# Designing an antibody Fv against a PadR family regulator

The target, a PadR family transcriptional regulator from Anaerolineales: MNIKGSLPLLLLHTLSLGPSHGYGIAKEIKRKSQGVLAFSEGTIYPMLHDLENQGLIAAFEEEVKGRTRRYYRLTNAGQKALEKEQQNWQQFTLGVNRVLGEAS

The starting Fv: VH: EVQLVESGGGVVQPGGSLRLSCAASGFKFNVFGMSWIRQAPGKGLEWVSGINYEGGLTYYRDSVKGRFTISRDNSRKTLYLQMNSLRAEDTAVYYCARPIGNEDEEDGTRYWGQGTTVTVSS VL: DIVMTQTPLSLPVTPGEPASISCRSNQDAGLFFLFYNFEWYLQKPGQSPRLLIYKEDLRASGVPDRFSGSGAGTDFTLRISRVEAEDVGVYYCMQRKHQLGTFGQGTKVDIK

Structure prediction before any mutation:
């Protein structure tokens, strides 16, 4: 499994639950994966930039506790991409499991 | 603080139509997806339809696809469910619901409305 | 369609004793767990459902610590360490992926 190739999917998925900032996204991915997937901000922010350039997410700023924070949200295009990539991932993992002899 | 108030329920004959509304307050409506959930008398909870933040993507359970249309007006903070070609099986209390967000502070009672009753009978 | 199967459907309980409810999704467990969130709700008569557990094991605000959630993949459990009379009602599990959801059939918890 290519974990770096999966990062865009995980970012889009996390934002499908609601808007979040980069640290919040990293924290959620680590929590959901029980610590297995821990990405630095130096890895996550370039990917967020790429997704924003593709129009899959949009940034907005909000003041929280006297600090300006950059939040991201999923666009319509981003949610369509998420659904397609989730389907692709599901087919890929089923295929891998069948090769490995797993009944799933 | 979070409030969801459904309206538009009533009694209608089979084949009829109703439009449900849900007025939202106390949160940033335009950054949350929304759902309609129903419960027939004496039955369990059933997810009916969902809509994303911007309203461009809609989802339906198979039994209502083609008959129901979910929509939203973010400027008015209102969610809608247009129900056409109603059947007796659509009789239920309909709830408007907001999913749990990424924030840590969640109050589960604030994420569902009180419901509005739809009765489909001759 | 996704099906969420709850077991048991009826659960008579004695106050002070532990109780548990199981919920199983018919979707393959595999690596799909990252795309789904599991929630537990309690509905008392005449009331809207109240969230108890979200994201598999996190307690919602105001929920007593005698409630706990656990599980991964397709199998999830709600536990009540010491049942109280106020805990009676119908419990529902729910599997959610973005704006899509599926409820279990419900488990009616009553005092013996």
């Amino acid at each position: 499994m290519n974990i770096k190739g999966s990062l865009p999917l995980l970012l889009l998925h996390t934002l499908s639950l609601g808007p979040s900032h980069g640290y919040g996204i990293a924290k959620e991915i680590k929590r959901k994966s029980q610590g297995v997937l821990a990405f630095s901000e130096g890895t996550i922010y370039p990917m967020l930039h790429d997704l924003e350039n593709q129009g899959l997410i949009a940034a907005f700023e909000e003041e929280v506790k006297g600090r300006t924070r950059r939040y991201y949200r999923l666009t319509n295009a981003g949610q369509k991409a998420l659904e397609k990539e989730q389907q692709n991932w599901q087919q890929f993992t089923l295929g891998v499991n069948r090769v490995l002899g797993e009944a799933s | 603080e979070v409030q969801l108030v459904e309206s538009g329920g009533g009694v209608v004959q089979p084949g009829g139509s109703l439009r449900l509304s849900c007025a939202a307050s106390g949160f940033k409506f335009n950054v949350f997806g929304m759902s309609w959930i129903r419960q027939a008398p004496g039955k369990g909870l059933e997810w009916v339809s969902g809509i994303n933040y911007e309203g461009g993507l809609t989802y339906y359970r198979d039994s209502v696809k083609g008959r129901f249309t979910i929509s939203r007006d973010n400027s008015r903070k209102t969610l809608y469910l247009q129900m056409n070609s109603l059947r007796a099986e659509d009789t239920a209390v309909y709830y408007c619901a907001r999913p749990i967000g990424n924030e840590d502070e969640e109050d589960g009672t604030r994420y569902w409305g009180q419901g509005t009753t739809v009765t489909v009978s001759s | 369609d996704i099906v969420m199967t709850q077991t048991p459907l009826s659960l008579p309980v004695t106050p002070g004793e532990p109780a548990s409810i199981s919920c199983r999704s018919n979707q393959d467990a595999g690596l799909f767990f990252l795309f789904y969130n599991f929630e537990w709700y309690l509905q008392k008569p005449g009331q809207s459902p109240r969230l108890l557990i979200y994201k598999e094991d996190l307690r919602a605000s105001g929920v007593p610590d005698r409630f706990s959630g656990s599980g991964a993949g397709t199998d999830f459990t709600l536990r009540i360490s010491r049942v109280e009379a106020e805990d009676v009602g119908v419990y529902y599990c729910m599997q959610r992926k973005h704006q899509l959801g599926t409820f279990g059939q419900g488990t009616k918890v009553d005092i013996k």

Binder residues are marked HC (heavy chain) or LC (light chain), and unmarked residues belong to the target. Numbering runs sequentially along each chain, without an antibody numbering scheme. All structures and binding outcomes here come from computation, not measurement.

The site spans helices, strands and loops. At the start, HC Glu54 forms a salt bridge with Arg73, and HC Leu57 rests against the helix bearing Gln79 and Lys80. LC Phe35 lies on Gln86 and Trp89, while LC Lys55 and LC Glu56 pair with Glu28 and Lys32. Each round modifies the current lead, the best design so far.

## Round 1: HC Glu54→Arg / LC Asn37→Trp

Can you tell me whether this pair improves or worsens binding?

Prediction: It worsens it greatly, and no reliable complex emerges. HC Arg54 would put a positive charge beside Arg73, replacing a salt bridge. LC Trp37 would put a bulky ring where asparagine hydrogen-bonds to Lys32. Either could be responsible.

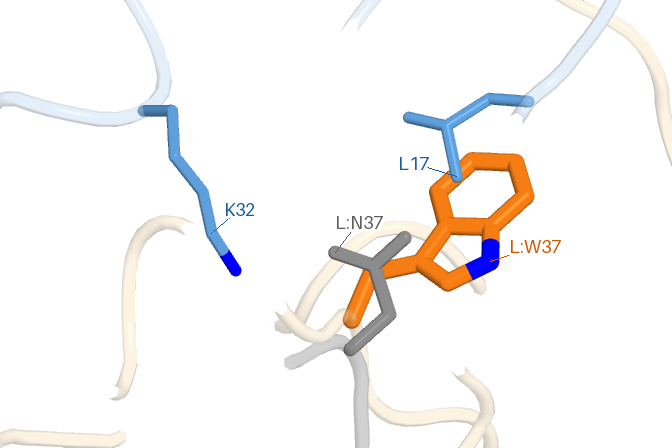
LC Asn37→Trp near Leu17 and Lys32, with the old side chain gray, the new one orange and target residues blue. These views use one predicted model apiece and draw its polar contacts as dashes; the text counts only contacts that most of the models share.

## Round 2: LC Phe33→Gln / LC Phe35→Ile

Would you expect these swaps to help the binder engage the target?

Prediction: No, they should hinder it, and the pose becomes uncertain. LC Phe33 only grazes Lys32, so losing the LC Phe35 ring against Gln86 and Trp89 seems the likelier cost.

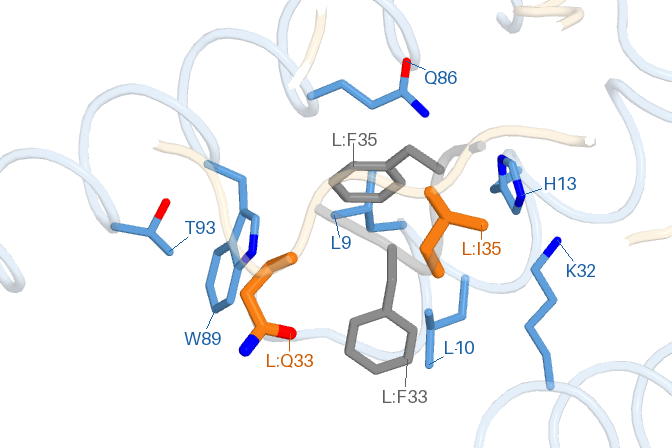
LC Phe33→Gln / LC Phe35→Ile, with His13, Lys32, Gln86 and Trp89.

## Round 3: HC Lys28→Leu / HC Asn102→Thr / LC Asp28→Leu / LC Phe35→Met

Would these four swaps disrupt binding?

Prediction: Yes, severely, leaving no dependable pose. They replace a salt-bridge partner of Glu62 (HC Lys28), an amide bonded to the Gly18 and Pro19 backbone (HC Asn102), and the LC Phe35 ring. LC Asp28 has little contact to lose. The starting design remains the current lead.

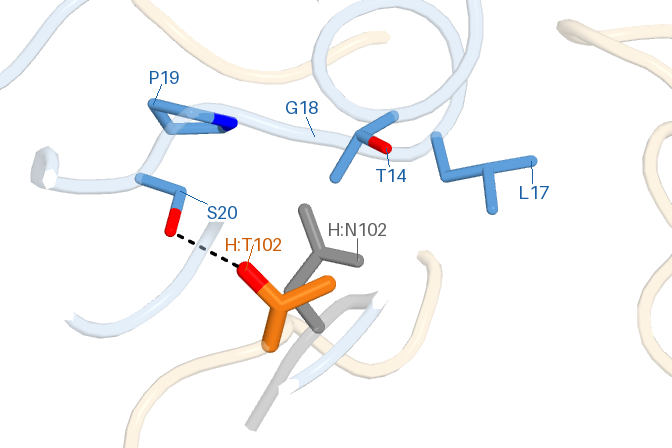
HC Asn102→Thr beside Gly18, Pro19 and Ser20.

## Round 4: HC Leu57→Phe / LC Leu34→Phe

Can you tell me whether two added rings improve or worsen binding?

Prediction: They improve it, and this design becomes the current lead. HC Phe57 keeps Gln79 and Lys80 and also reaches Asn76 and Glu83. LC Phe34 gives up Ser33 but adds packing on Leu10 and His13. Broader rings plausibly cover these helical surfaces better. Elsewhere, HC Gly56 gains a backbone hydrogen bond to Asn76, and HC Asp104 pairs with Lys27.

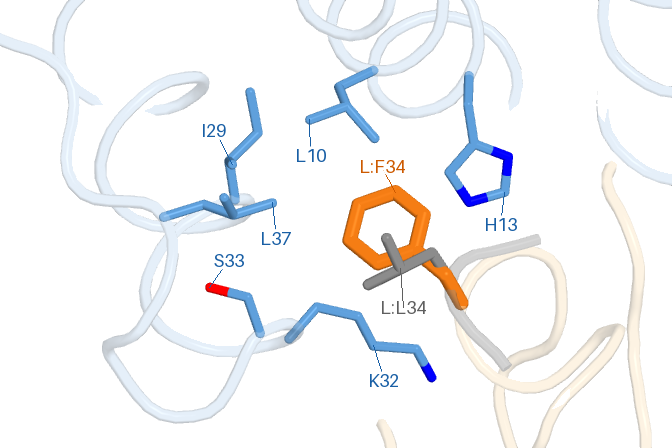
LC Leu34→Phe among Leu10, His13, Lys32 and Ser33.

## Round 5: HC Tyr53→Asn / HC Asn102→Arg / HC Asp104→Glu

Would you expect this trio to help engagement?

Prediction: Yes, it should help, and all three swaps carry forward. HC Asn53 sheds the tyrosine's contacts with Arg73 but still bonds to the Leu74 backbone. HC Arg102 trades backbone bonds at Thr14 and Gly18 for packing on Pro19 and Tyr71 and a salt bridge with Glu62. HC Glu104 reaches Arg69 and Tyr71, while HC Glu103 takes over Lys27. Longer charged side chains may suit this mixed-charge patch, though no swap is isolated.

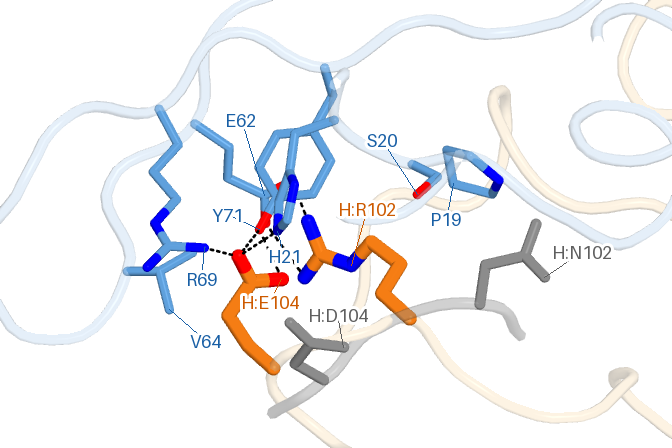
HC Asn102→Arg / HC Asp104→Glu, with Pro19, Glu62, Arg69 and Tyr71.

## Round 6: HC Gly101→Gln / HC Glu103→Ala

Would these swaps disrupt binding?

Prediction: No, binding looks undisturbed, and the current lead stays. HC position 101 makes no lasting contact either way. HC Ala103 loses the salt bridge to Lys27, suggesting that this pairing is dispensable.

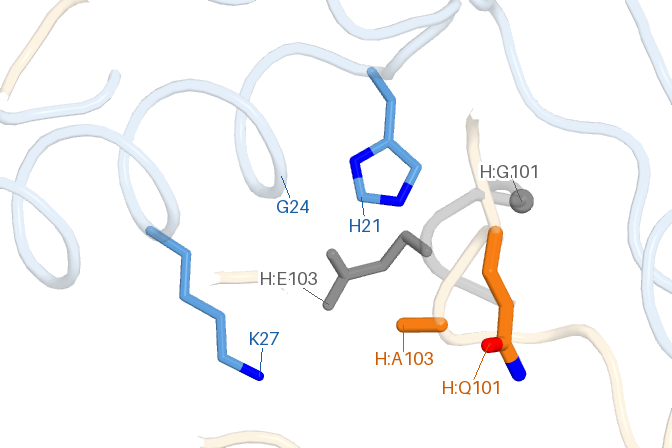
HC Gly101→Gln / HC Glu103→Ala near His21, Gly24 and Lys27.

## Round 7: HC Gly56→Gln / LC Phe35→Pro

Can you tell me whether this pair strengthens or weakens binding?

Prediction: It weakens it. HC Gln56 adds contacts with Asn76, but LC Pro35 touches only Lys32, abandoning Leu9, His13, Gln86 and Trp89. Proline may also reshape the loop, since both its neighbours LC Phe33 and LC Phe34 lose contacts.

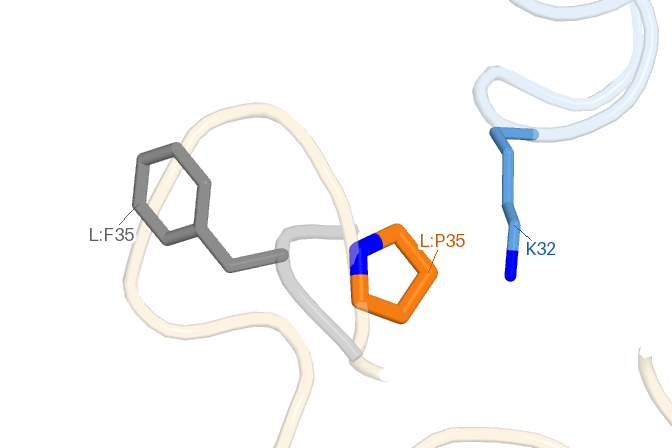
LC Phe35→Pro near Lys32, with the old binder overlaid on the new pose.

## Round 8: HC Lys28→Arg / HC Asn52→Gln / LC Phe34→Met

Would you expect these swaps to aid engagement?

Prediction: No, they should hinder it. HC Arg28 gains a salt bridge with Glu62, and HC Gln52 exchanges Asn76 for bonds to the Leu74 and Thr75 backbone. LC Met34 loses the ring's packing on Leu10 and Lys32, which may outweigh those additions.

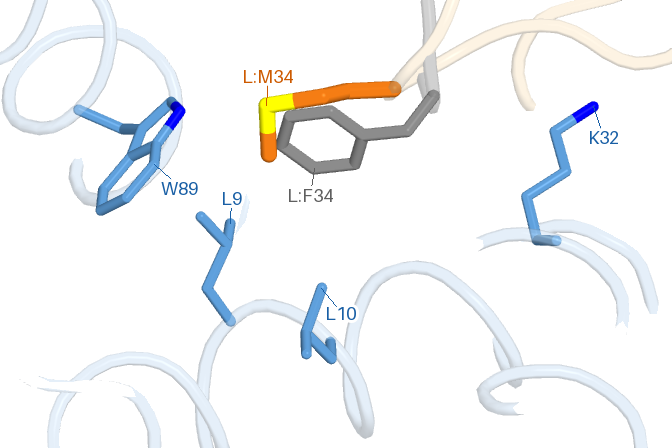
LC Phe34→Met, with Leu9, Leu10, Lys32 and Trp89.

## Round 9: HC Val31→Met / LC Lys55→Trp

Would this pair disrupt binding?

Prediction: Yes, badly. HC Met31 keeps the same partners, Pro19, Phe60 and Arg73. LC Trp55 touches more residues than lysine but cannot form the salt bridge to Glu28, and HC Arg102 leaves Pro19, Glu62 and Tyr71. Lost charge pairing and crowding are both plausible causes.

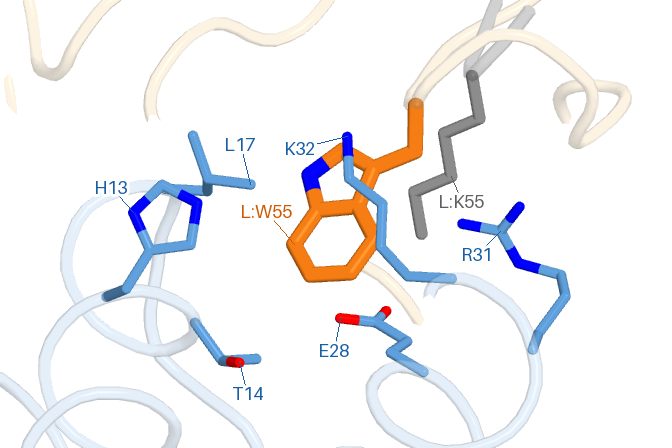
LC Lys55→Trp among Leu17, Glu28, Arg31 and Lys32.

## Round 10: LC Phe33→Tyr / LC Phe34→Arg / LC Arg96→Tyr

Can you tell me whether this trio improves or worsens binding?

Prediction: It worsens it. LC Tyr33 and LC Arg34 both lose steady contact with the target, while LC Tyr96 merely brushes Leu17. Arginine is probably a poor match for greasy Leu10 and positive Lys32.

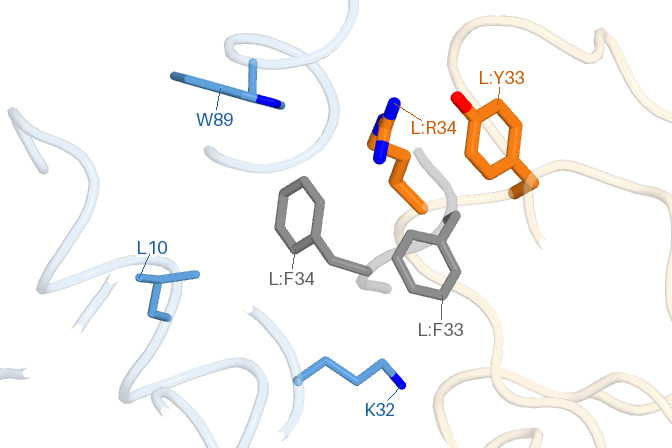
LC Phe33→Tyr / LC Phe34→Arg near Leu10, Lys32 and Trp89.

## Round 11: HC Phe32→Ala / HC Gly56→Phe / LC Asp28→Gly / LC Tyr36→His

Would you expect these four swaps to help?

Prediction: No, engagement should suffer greatly. HC Ala32 loses the ring's contact with Pro19. HC Phe56 packs against Asn76 but loses the backbone bond, perhaps because the turn prefers glycine. LC His36 keeps its backbone bond to Lys32, and LC Gly28 gives up only glancing contacts.

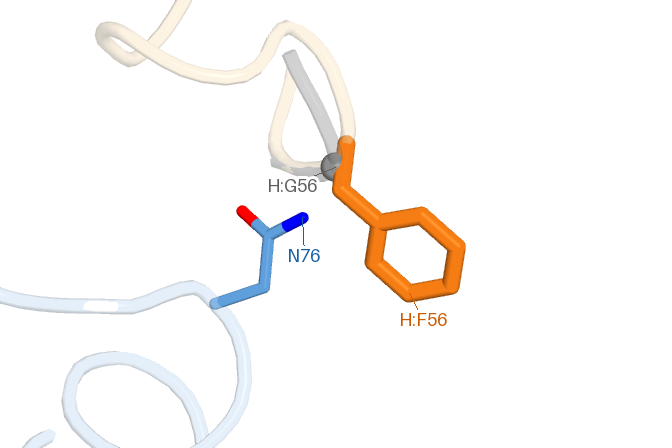
HC Gly56→Phe beside Asn76.

## Round 12: HC Gly56→Ala / HC Pro99→Ala / LC Phe35→Gly

Would this set disrupt binding?

Prediction: Yes, severely. HC Ala56 keeps the Asn76 bond, and HC position 99 has no steady contact before or after. LC Gly35 leaves only a trace of contact with His13, and LC Phe32 comes off Gln90. The missing ring is the most apparent cause.

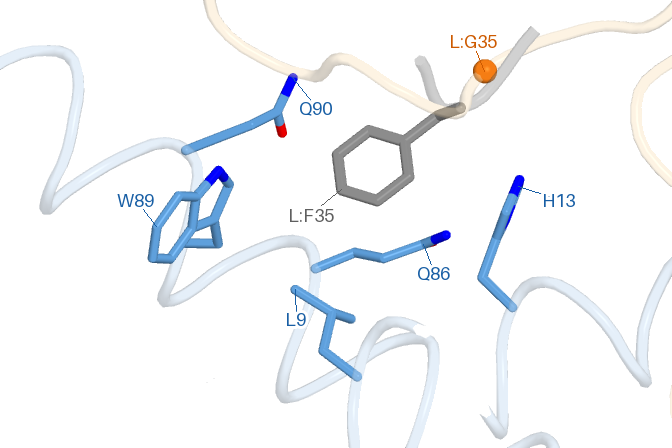
LC Phe35→Gly, with Leu9, His13, Gln86, Trp89 and Gln90.

## Round 13: HC Glu54→Leu / HC Phe57→Leu / LC Phe34→Tyr / LC Phe35→Met

Can you tell me whether this combination raises or lowers affinity?

Prediction: It lowers it sharply. HC Leu54 cannot form the Arg73 salt bridge, HC Leu57 loses Asn76 and Glu83, and LC Met35 retains only Gln86. LC Tyr34 keeps its packing and adds a hydrogen bond to Thr14, so it seems the least likely culprit.

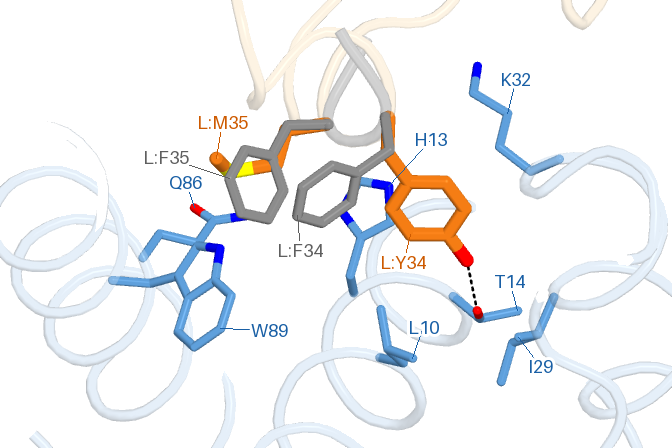
LC Phe34→Tyr / LC Phe35→Met, with Leu10, His13, Thr14 and Gln86.

## Round 14: HC Arg102→Ala / LC Lys55→Arg / LC Lys97→Thr

Would you expect these swaps to help engagement?

Prediction: No, engagement seems unaffected, and the current lead stays. LC Arg55 preserves the Glu28 salt bridge, and LC Thr97 loses only a faint touch on Gln86. HC Ala102 gives up Glu62 and Tyr71, so the arginine there is either dispensable or compensated for, perhaps by a new pairing of LC Asp57 with Arg31.

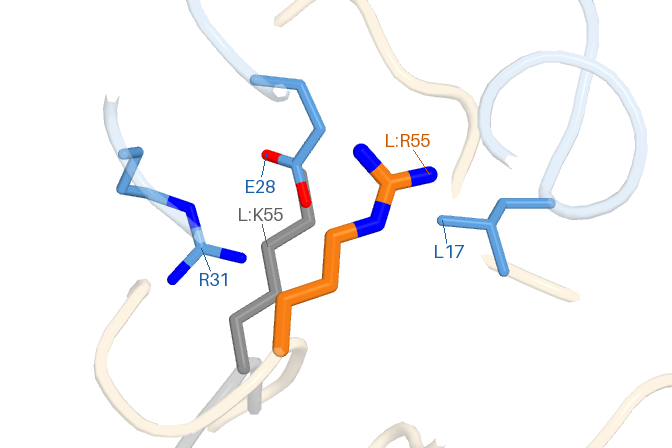
LC Lys55→Arg beside Leu17, Glu28 and Arg31.

## Round 15: HC Phe57→Trp / HC Glu104→Ser / LC Phe35→Leu / LC His98→Lys

Would these swaps disrupt binding?

Prediction: Yes, heavily. Despite its size, HC Trp57 covers only Gln79 and Lys80. HC Ser104 loses Arg69 and Tyr71, and LC Leu35 keeps only His13. LC Lys98 gains a salt bridge with Glu83, but HC Tyr59 loses its bonds to Gln79 and Glu83, so the new pairing may displace existing ones.

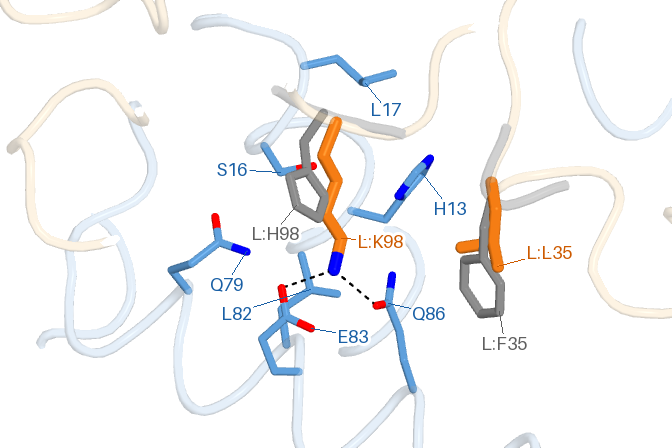
LC Phe35→Leu / LC His98→Lys, with His13, Leu82, Glu83 and Gln86.

## Round 16: HC Phe32→Met / HC Glu54→Tyr / LC Tyr36→Asn / LC His98→Arg

Can you tell me whether this set improves or worsens binding?

Prediction: It worsens it greatly. HC Met32 and LC Asn36 keep their contacts with Pro19 and Lys32, respectively, and LC Arg98 adds Leu82 and Gln86. HC Tyr54 hydrogen-bonds to Arg73, but the salt bridge disappears, as do backbone-mediated bonds with Asn76. Losing the glutamate looks the likeliest cause.

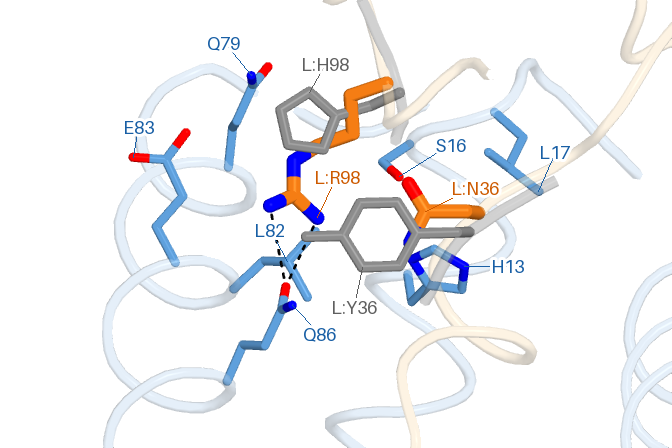
LC Tyr36→Asn / LC His98→Arg, with Ser16, Leu82 and Gln86.

## Round 17: HC Phe57→Thr / HC Pro99→Val / LC Phe33→Tyr / LC Phe34→Ile

Would you expect this combination to aid engagement?

Prediction: No, it should hinder it. HC Thr57 reaches only Gln79, LC Ile34 loses Leu10 and Lys32, and LC Tyr33 just skims Lys32. HC Val99, like the proline, makes no stable contact. Smaller, branched side chains seem unable to cover what the rings do.

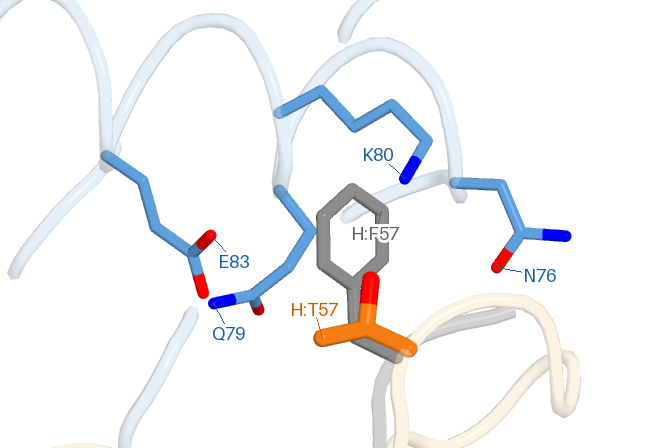
HC Phe57→Thr, with Asn76, Gln79, Lys80 and Glu83.

## Round 18: HC Ile100→Met / HC Glu104→Gly / LC Asp28→Thr / LC Leu31→Gly

Would these swaps disrupt binding?

Prediction: No, they enhance it, and this design becomes the current lead. HC Met100 brushes Ser16 through Pro19, where isoleucine grazes only Leu17. HC Gly104 surrenders the Arg69 salt bridge and the Tyr71 hydrogen bond, and both LC swaps remove faint contacts. HC Asn52 gains a bond to Gln79, yet LC Phe34 loses Leu10 and its backbone bond to His13. These contacts do not readily explain the gain.

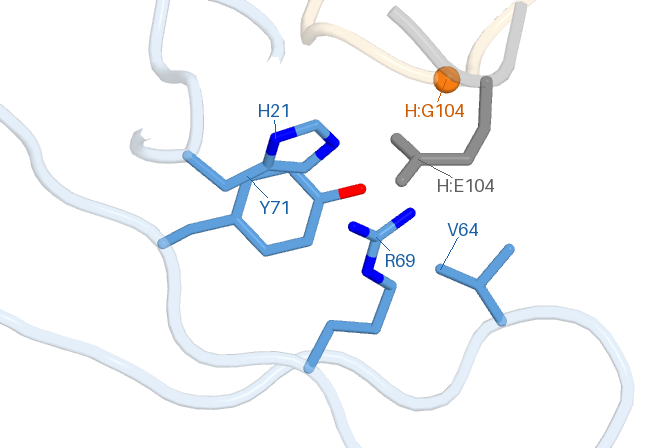
HC Glu104→Gly near His21, Val64, Arg69 and Tyr71.

## The resulting design

The best design overall combines rounds 4, 5 and 18: VH: EVQLVESGGGVVQPGGSLRLSCAASGFKFNVFGMSWIRQAPGKGLEWVSGINNEGGFTYYRDSVKGRFTISRDNSRKTLYLQMNSLRAEDTAVYYCARPMGREGEEDGTRYWGQGTTVTVSS VL: DIVMTQTPLSLPVTPGEPASISCRSNQTAGGFFFFYNFEWYLQKPGQSPRLLIYKEDLRASGVPDRFSGSGAGTDFTLRISRVEAEDVGVYYCMQRKHQLGTFGQGTKVDIK

It carries HC Tyr53→Asn / HC Leu57→Phe / HC Ile100→Met / HC Asn102→Arg / HC Asp104→Gly / LC Asp28→Thr / LC Leu31→Gly / LC Leu34→Phe. Its interface is modelled with confidence, and it is predicted to bind far better than the start.

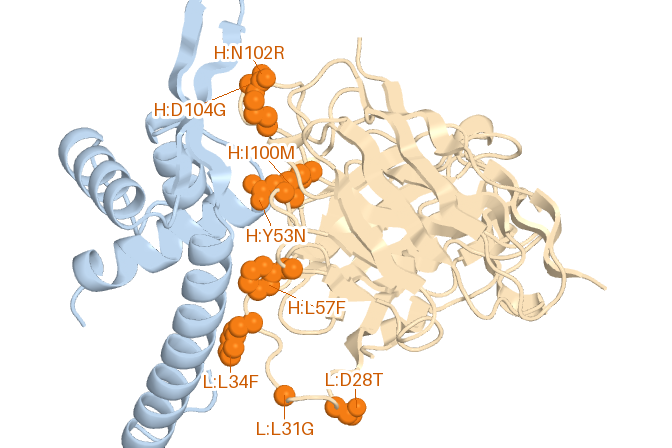
The final complex, with the target pale blue, the binder pale orange and side chains that differ from the start as orange spheres.

## What this target wants

Every round combines swaps, so these preferences are inferences from recurring patterns.

On the heavy chain, the predictions favor an acid at HC 54 facing Arg73, glycine at HC 56 beside Asn76, and phenylalanine at HC 57 along Gln79 and Lys80. HC Asn52 and HC Tyr59 supply hydrogen bonds to that same helix, while HC Val31 and HC Phe32 cover Pro19.

On the light chain, they favor phenylalanine at LC 35 against His13 and Gln86, since every replacement appears in a design predicted to bind worse. Phenylalanine is also favored at LC 34, although its contacts fade in the final model. LC 55 suits lysine or arginine opposite Glu28, next to the salt bridge from LC Glu56 to Lys32.

HC positions 101 to 104 look more forgiving, as each of their salt bridges can be lost without a predicted penalty. The predictions argue against removing the HC 54 charge, shrinking the key rings, or placing tryptophan at HC 57 or LC 55. New contacts elsewhere do not appear to make up for those changes.